The target is the phosphatidylglycerol/phosphatidylinositol transfer protein from Mucoromycotina.

Target sequence: MRLWVVLALVAYASALPVQDFFGGTIQSESITICGTEDDLLSIEHINLYPDPPVKGETLSVDFKGYLKETVEEGAYVDVLVKYGVVKILQKRFDLCEQAGQVNKSCPVEKGDFTIDKDVDLPKEIPPGRYTVNARVMTKDNEQITCINGLVNFPR

Starting minibinder sequence: SNDELMAEAEELMRAVEKKLGKDPSNPKVFMAHFMIIIARKLYAMWKASGDKKGEEELEEILRSYIRYLRRLLQ

None of these binders has been made or tested, so every structure and outcome is a computed prediction.

Round 1 assesses histidine in place of the binder's Met35 and tyrosine in place of its Ile61; the variant is predicted to underperform the starting design, which serves as the reference until a variant betters it. Met35, on helix 2, rests against target Glu124, and Ile61, on helix 3, against target Pro126. The variant cannot be placed reliably on the target. Polar rings may suit this target loop less well than nonpolar chains, but either mutation could be responsible.

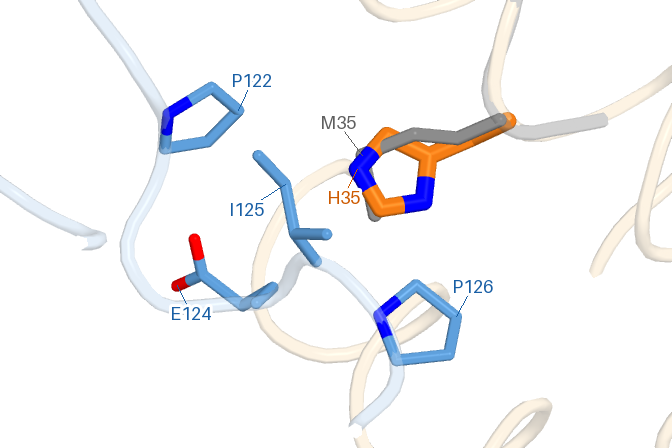
Histidine in place of Met35, overlaid on the earlier pose, with the old side chain gray, the new one orange, and target Pro122, Glu124, Ile125 and Pro126 blue. Here and below, any dashes link polar atoms that lie close in one sampled model; a bond that most other predictions lack is treated as absent in the text.

In round 2, leucine in place of Ile61 is predicted to be detrimental to binding. Leucine matches isoleucine in size and is similarly hydrophobic, yet no dependable binding mode emerges. The fit against target Pro126 may depend on where the side chain branches.

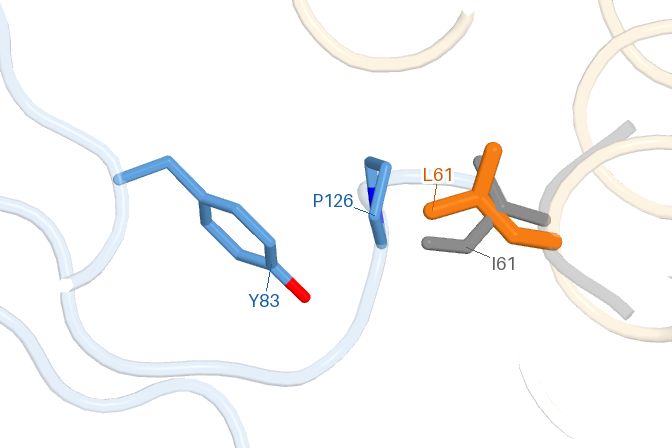
Leucine in place of Ile61, with target Tyr83 and Pro126.

With tyrosine in place of Phe34 and histidine in place of Ile61, the round 3 binder is expected to bind far more weakly. In the reference, Phe34 on helix 2 meets target Leu9, while Ile61 meets target Pro126. Both mutations bring polar atoms to nonpolar contacts, a plausible cost, although the new contacts are too uncertain to describe.

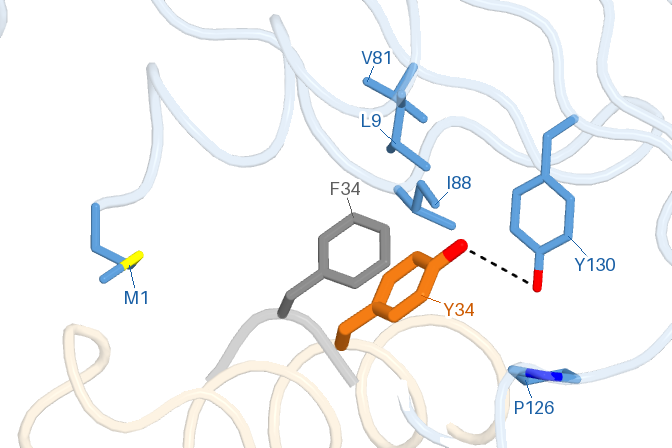
Tyrosine in place of Phe34, with target residues including Leu9, Ile88 and Tyr130.

For round 4, consider leucine in place of Pro24 and arginine in place of Phe30, which together worsen predicted binding. Pro24 lies in a binder loop and has no consistent partner, whereas Phe30 on helix 2 lies against target Met1, Arg2 and Val5. The variant's placement is unresolved. Trading an aromatic ring for a charge could spoil the packing, and losing proline could loosen the loop.

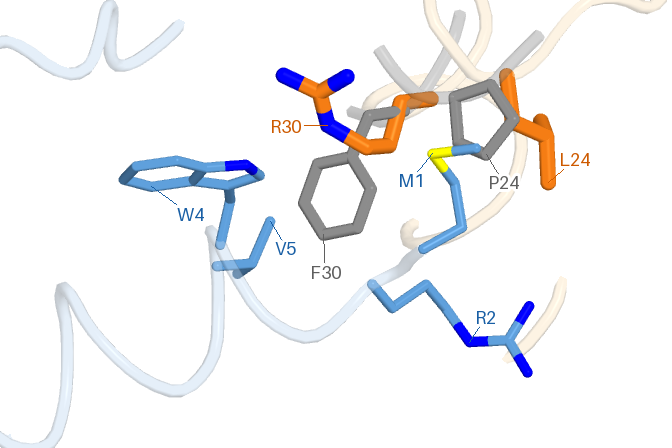
Arginine in place of Phe30 and leucine in place of Pro24, with target Met1, Arg2, Trp4 and Val5.

Round 5 assesses histidine in place of Tyr68; the binder is predicted to fall far short of the reference. Tyr68, on helix 3, lies across target Pro122 and Glu124. With histidine there is no well-defined complex, suggesting that a smaller, more polar ring cannot cover this part of the target loop.

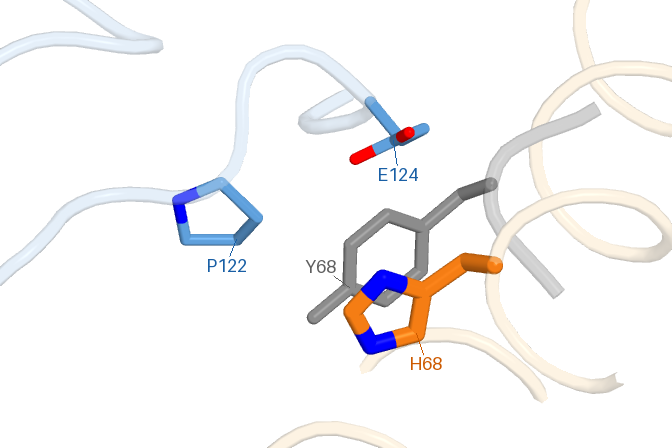
Histidine in place of Tyr68, with target Pro122 and Glu124.

Applied in round 6, isoleucine in place of both Pro24 and Arg71 is predicted to harm binding. Arg71 on helix 3 forms a salt bridge with target Glu124, which uncharged isoleucine cannot do. That loss is a reasonable explanation, but the variant's orientation is uncertain and the loop mutation may also contribute.

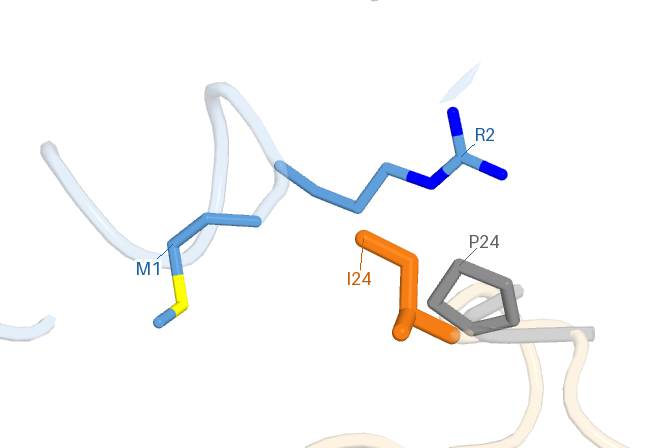
Isoleucine in place of Pro24, overlaid on the earlier pose, with target Met1 and Arg2.

With leucine in place of both Phe34 and Ile38 in round 7, the binder is predicted to bind far more strongly. On helix 2, position 34 exchanges target Leu9 for Leu89, while position 38 keeps target Ile88 and exchanges Tyr130 for Tyr83. The binder's Lys41 gains a hydrogen bond to the backbone of target Lys87, and its Glu57 now packs against target Tyr83 and hydrogen bonds to it. In return, binder Met35, Lys41 and Met45 lose their packing against target Glu124, Ile88 and Val86, respectively.

The leucines appear to seat the helix better on the target's hydrophobic strands, bringing polar partners within reach, though neither can be credited alone. Both are carried forward in the new reference.

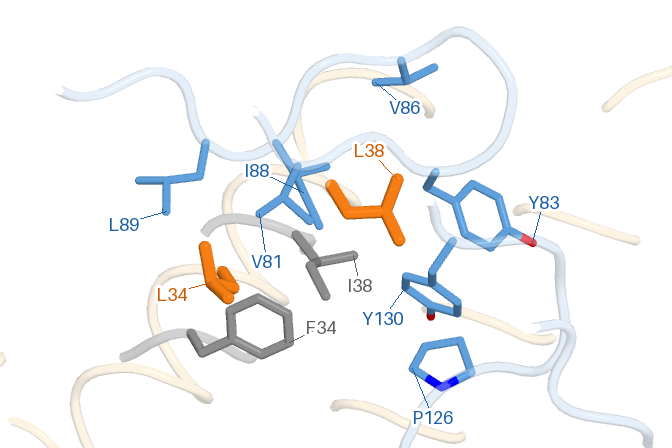
Leucine in place of both Phe34 and Ile38, with target residues including Tyr83, Ile88, Leu89 and Tyr130.

For round 8, consider tyrosine in place of Glu57 and glutamate in place of Arg71, which greatly worsen computed binding. In the reference, these helix 3 residues supply the hydrogen bond to target Tyr83 and the salt bridge to target Glu124. No trustworthy arrangement is found for the variant. Glutamate would turn the salt bridge into a repulsion, and tyrosine may be too bulky for the hydrogen-bonding site.

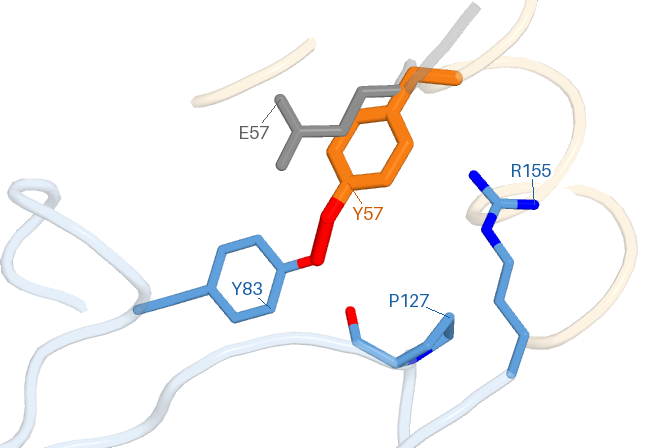
Tyrosine in place of Glu57, with target Tyr83, Pro127 and Arg155.

Round 9 assesses lysine in place of Leu42; the binder is predicted to underperform the reference by a wide margin. Leu42, on helix 2, only grazes target Tyr83 and Val86. The variant binds in a different orientation, which puts Lys42 near the likewise positive target Arg155. Repulsion may contribute, as may the loss of the earlier arrangement.

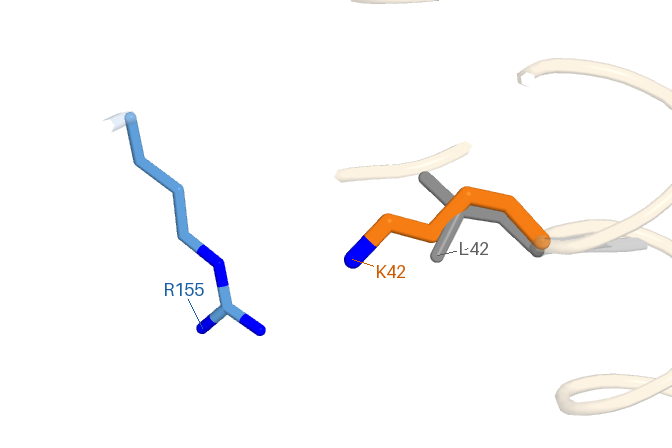
Lysine in place of Leu42, with target Arg155 and the old binder overlaid on the new pose.

Applied in round 10, leucine in place of Phe30 and glutamine in place of Glu60 are predicted to be highly detrimental. Phe30 rests on target Leu89 in this reference, but Leu30 finds no lasting contact. Glu60, on helix 3, packs against target Pro127 and forms a salt bridge with target Arg155, whereas neutral Gln60 offers only a hydrogen bond to that arginine. Binder Leu34 also leaves target Leu89 and binder Lys41 loses its backbone hydrogen bond, although Met45 regains target Val86. The grip of both helices seems to suffer.

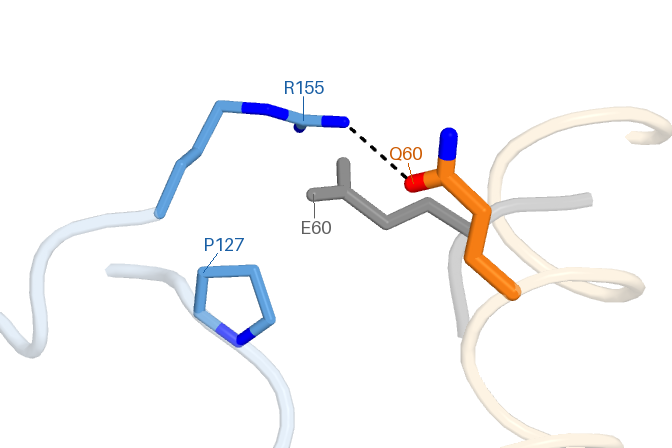
Glutamine in place of Glu60, with target Pro127 and Arg155.

With glutamate in place of Ile37 and lysine in place of Leu42, the round 11 binder is expected to bind more strongly. Glu37 on helix 2 keeps the contact that isoleucine makes with target Ile88, and Lys42 lies against target Tyr83. Binder Leu34 gains target Ile88, and binder Met35 and Leu38 both reach target Pro126, while Glu57 loses its packing on target Tyr83.

Only Glu37 separates this variant from that of round 9, so the effect of Lys42 depends on its surroundings. The added negative charge may balance the lysines on the same helix, while the hydrocarbon stems of both new residues still provide packing. The pair is carried forward in the reference.

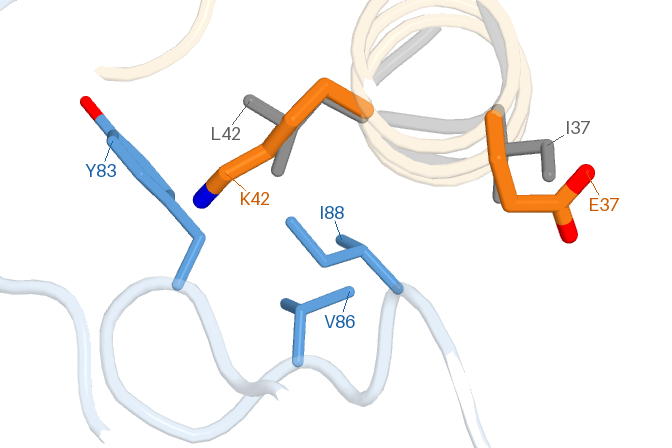
Lysine in place of Leu42 and glutamate in place of Ile37, with target Tyr83, Val86 and Ile88.

For round 12, consider leucine in place of Lys42 and phenylalanine in place of Tyr68, which worsen modelled binding. Both positions keep their partners: target Tyr83 for the first, and target Pro122 and Glu124 for the second. The differences lie elsewhere, as binder Met35 slips from target Ile125 and Pro126 to Glu124, and binder Leu38 loses target Pro126. Looser packing around that proline may be the cost, though it cannot be assigned to one mutation.

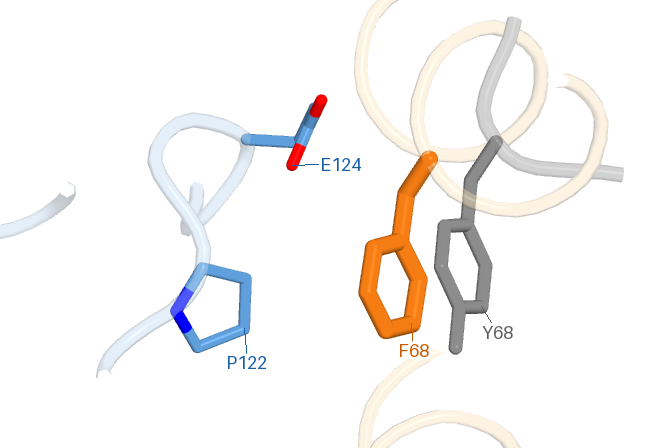
Phenylalanine in place of Tyr68, with target Pro122 and Glu124.

Round 13 assesses glutamine in place of Tyr68; the binder is predicted to perform far below the reference. The ring that covers target Pro122 and Glu124 is gone, and the binder has no clear docking position. Together with the histidine result, this suggests that the site needs a broad, largely nonpolar face.

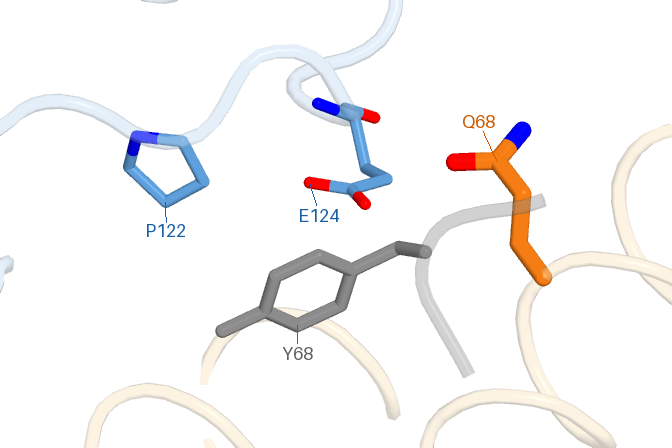
Glutamine in place of Tyr68, with target Pro122 and Glu124.

In round 14, glycine in place of Ile36 is predicted to be beneficial for binding. Neither residue at this helix 2 position makes sustained contact with the target. Elsewhere, binder Phe30, Met35 and Glu60 gain packing against target Val5, Glu124 and Arg155, respectively, while Lys42 loses target Tyr83. Glycine usually destabilizes helices, and no direct contact explains the gain; removing the side chain may let the helices settle differently. Gly36 joins the reference.

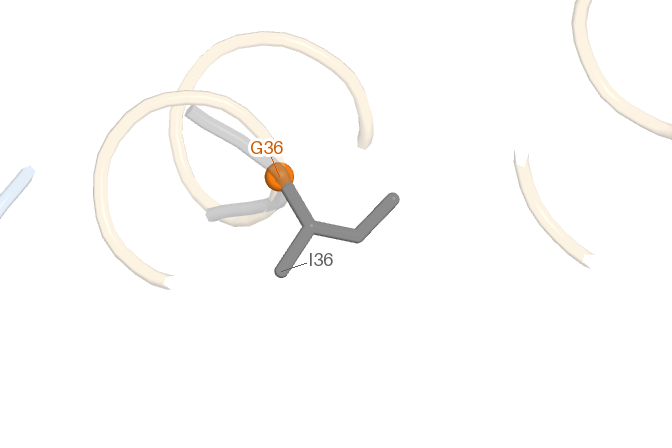
Glycine in place of Ile36, with no target residue near enough to be drawn.

With tryptophan in place of Lys41 and phenylalanine in place of Ile61 in round 15, the binder is expected to bind far more weakly. In the reference, Lys41 lies along target Val86 and hydrogen bonds to the backbone of target Lys87, while Ile61 fits against target Tyr83 and Pro126. Large rigid rings may crowd these sites, although the modelled complex is too uncertain to show it.

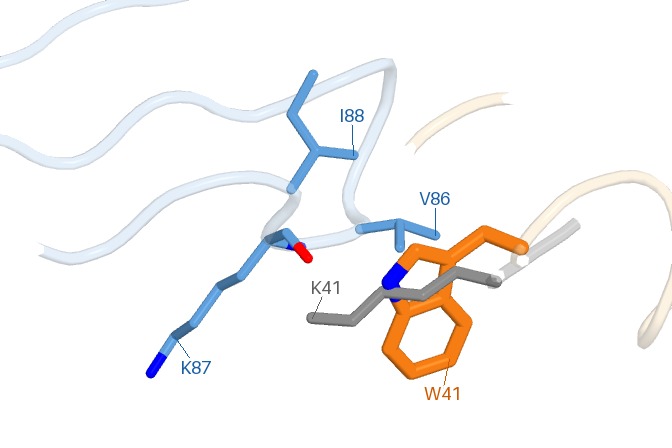
Tryptophan in place of Lys41, with target Val86, Lys87 and Ile88.

For round 16, consider tyrosine in place of Leu38 and isoleucine in place of Glu57, which sharply worsen predicted binding. Tyr38 keeps target Tyr83 and Pro126 but trades Ile88 for Pro127. Ile57 cannot hydrogen bond to target Tyr83 and merely brushes target Arg155. The binder shifts, and its Phe30, Glu37 and Met45 lose target Val5, Ile88 and Val86, respectively. Added bulk, a missing polar anchor or both may displace helix 2.

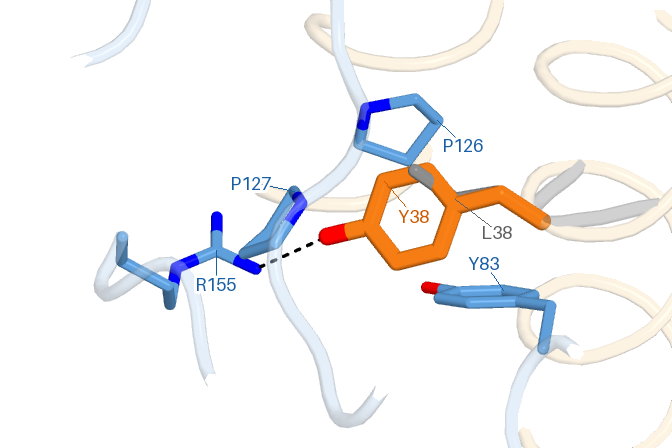
Tyrosine in place of Leu38, with target Tyr83, Pro126, Pro127 and Arg155 and the old binder overlaid on the new pose.

Round 17 assesses valine in place of Leu34 and glutamine in place of Glu60; the binder is predicted to underperform the reference. Val34 still meets target Ile88, Gln60 still meets target Pro127, and binder Lys42 regains target Tyr83. However, the packing and salt bridge with target Arg155 give way to a hydrogen bond. As in round 10, the lost charge is a likely cause, but neither round isolates it.

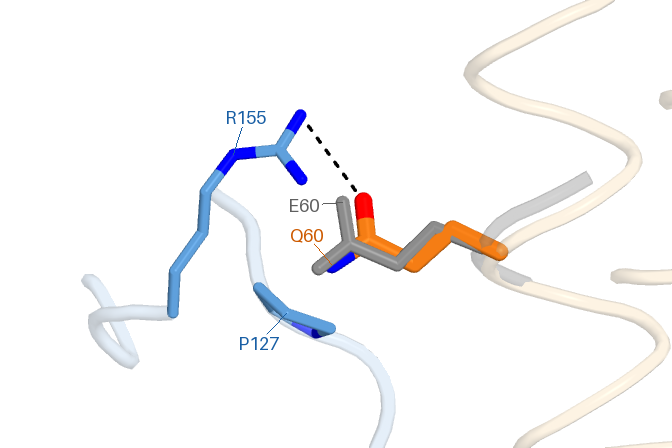
Glutamine in place of Glu60, with target Pro127 and Arg155.

Applied in round 18, asparagine in place of Ser25 and phenylalanine in place of Tyr68 are predicted to be about neutral, and the reference stands. Binder loop position 25 only skims the target, at Met1 and Arg2 before and Gln98 after. Phe68 preserves the packing on target Pro122 and Glu124, suggesting that the ring matters more than the hydroxyl. This also points to the removal of Lys42 as the likelier cost in round 12, although the backgrounds differ.

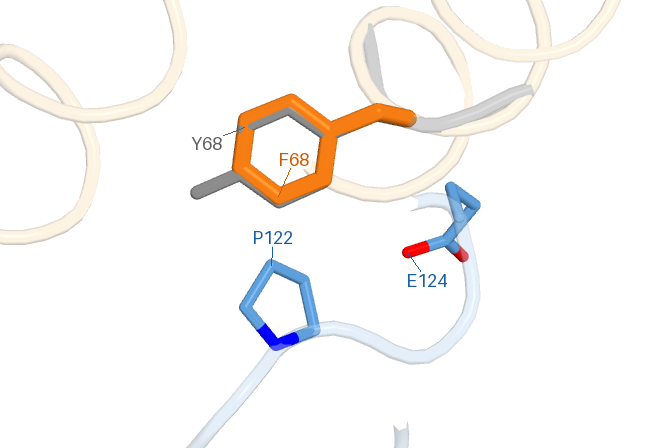
Phenylalanine in place of Tyr68, with target Pro122 and Glu124.

The best design overall is that of round 14, which carries Leu34, Gly36, Glu37, Leu38 and Lys42. It is predicted to bind far better than the starting design, and its interface is modelled with confidence.

Final sequence: SNDELMAEAEELMRAVEKKLGKDPSNPKVFMAHLMGELARKKYAMWKASGDKKGEEELEEILRSYIRYLRRLLQ

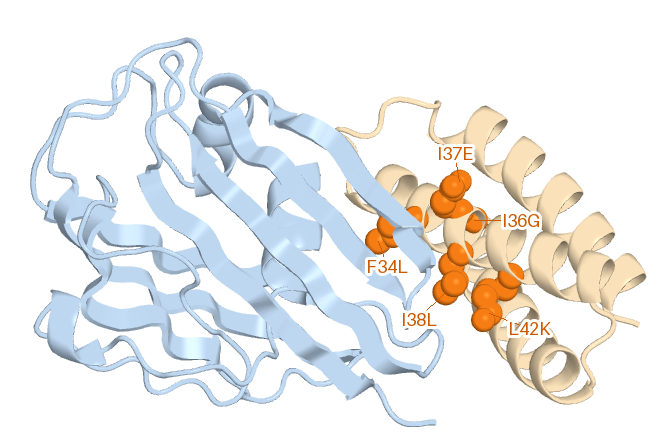
The final complex, with the target pale blue, the binder pale orange and the side chains that differ from the start as orange spheres.

Against this target, the predictions favor a helix that lays medium-sized aliphatic side chains on the strand residues around Tyr83 and Ile88. Binder Leu34 and Leu38 do this as a pair, flanked by Phe30 on target Val5 and Leu89 and by Met45 on target Val86. The target loop from Pro122 to Pro126 takes nonpolar cover from binder Met31 and Met35, isoleucine at position 61, and tyrosine or phenylalanine at position 68.

Around this packing, the favored binder pairs its Lys41 with the backbone of target Lys87, its Glu57 with target Tyr83, its Glu60 with target Arg155 and its Arg71 with target Glu124. Binder Lys42 is favored in company with Glu37, and Gly36 appears to help indirectly. The predictions argue against smaller polar residues at position 68 and against even a leucine at position 61. With less certainty, because the mutations come in pairs, they also argue against bulky rings at positions 38 and 41, removing the ring at position 30, and neutralizing or reversing the charges that form the salt bridges.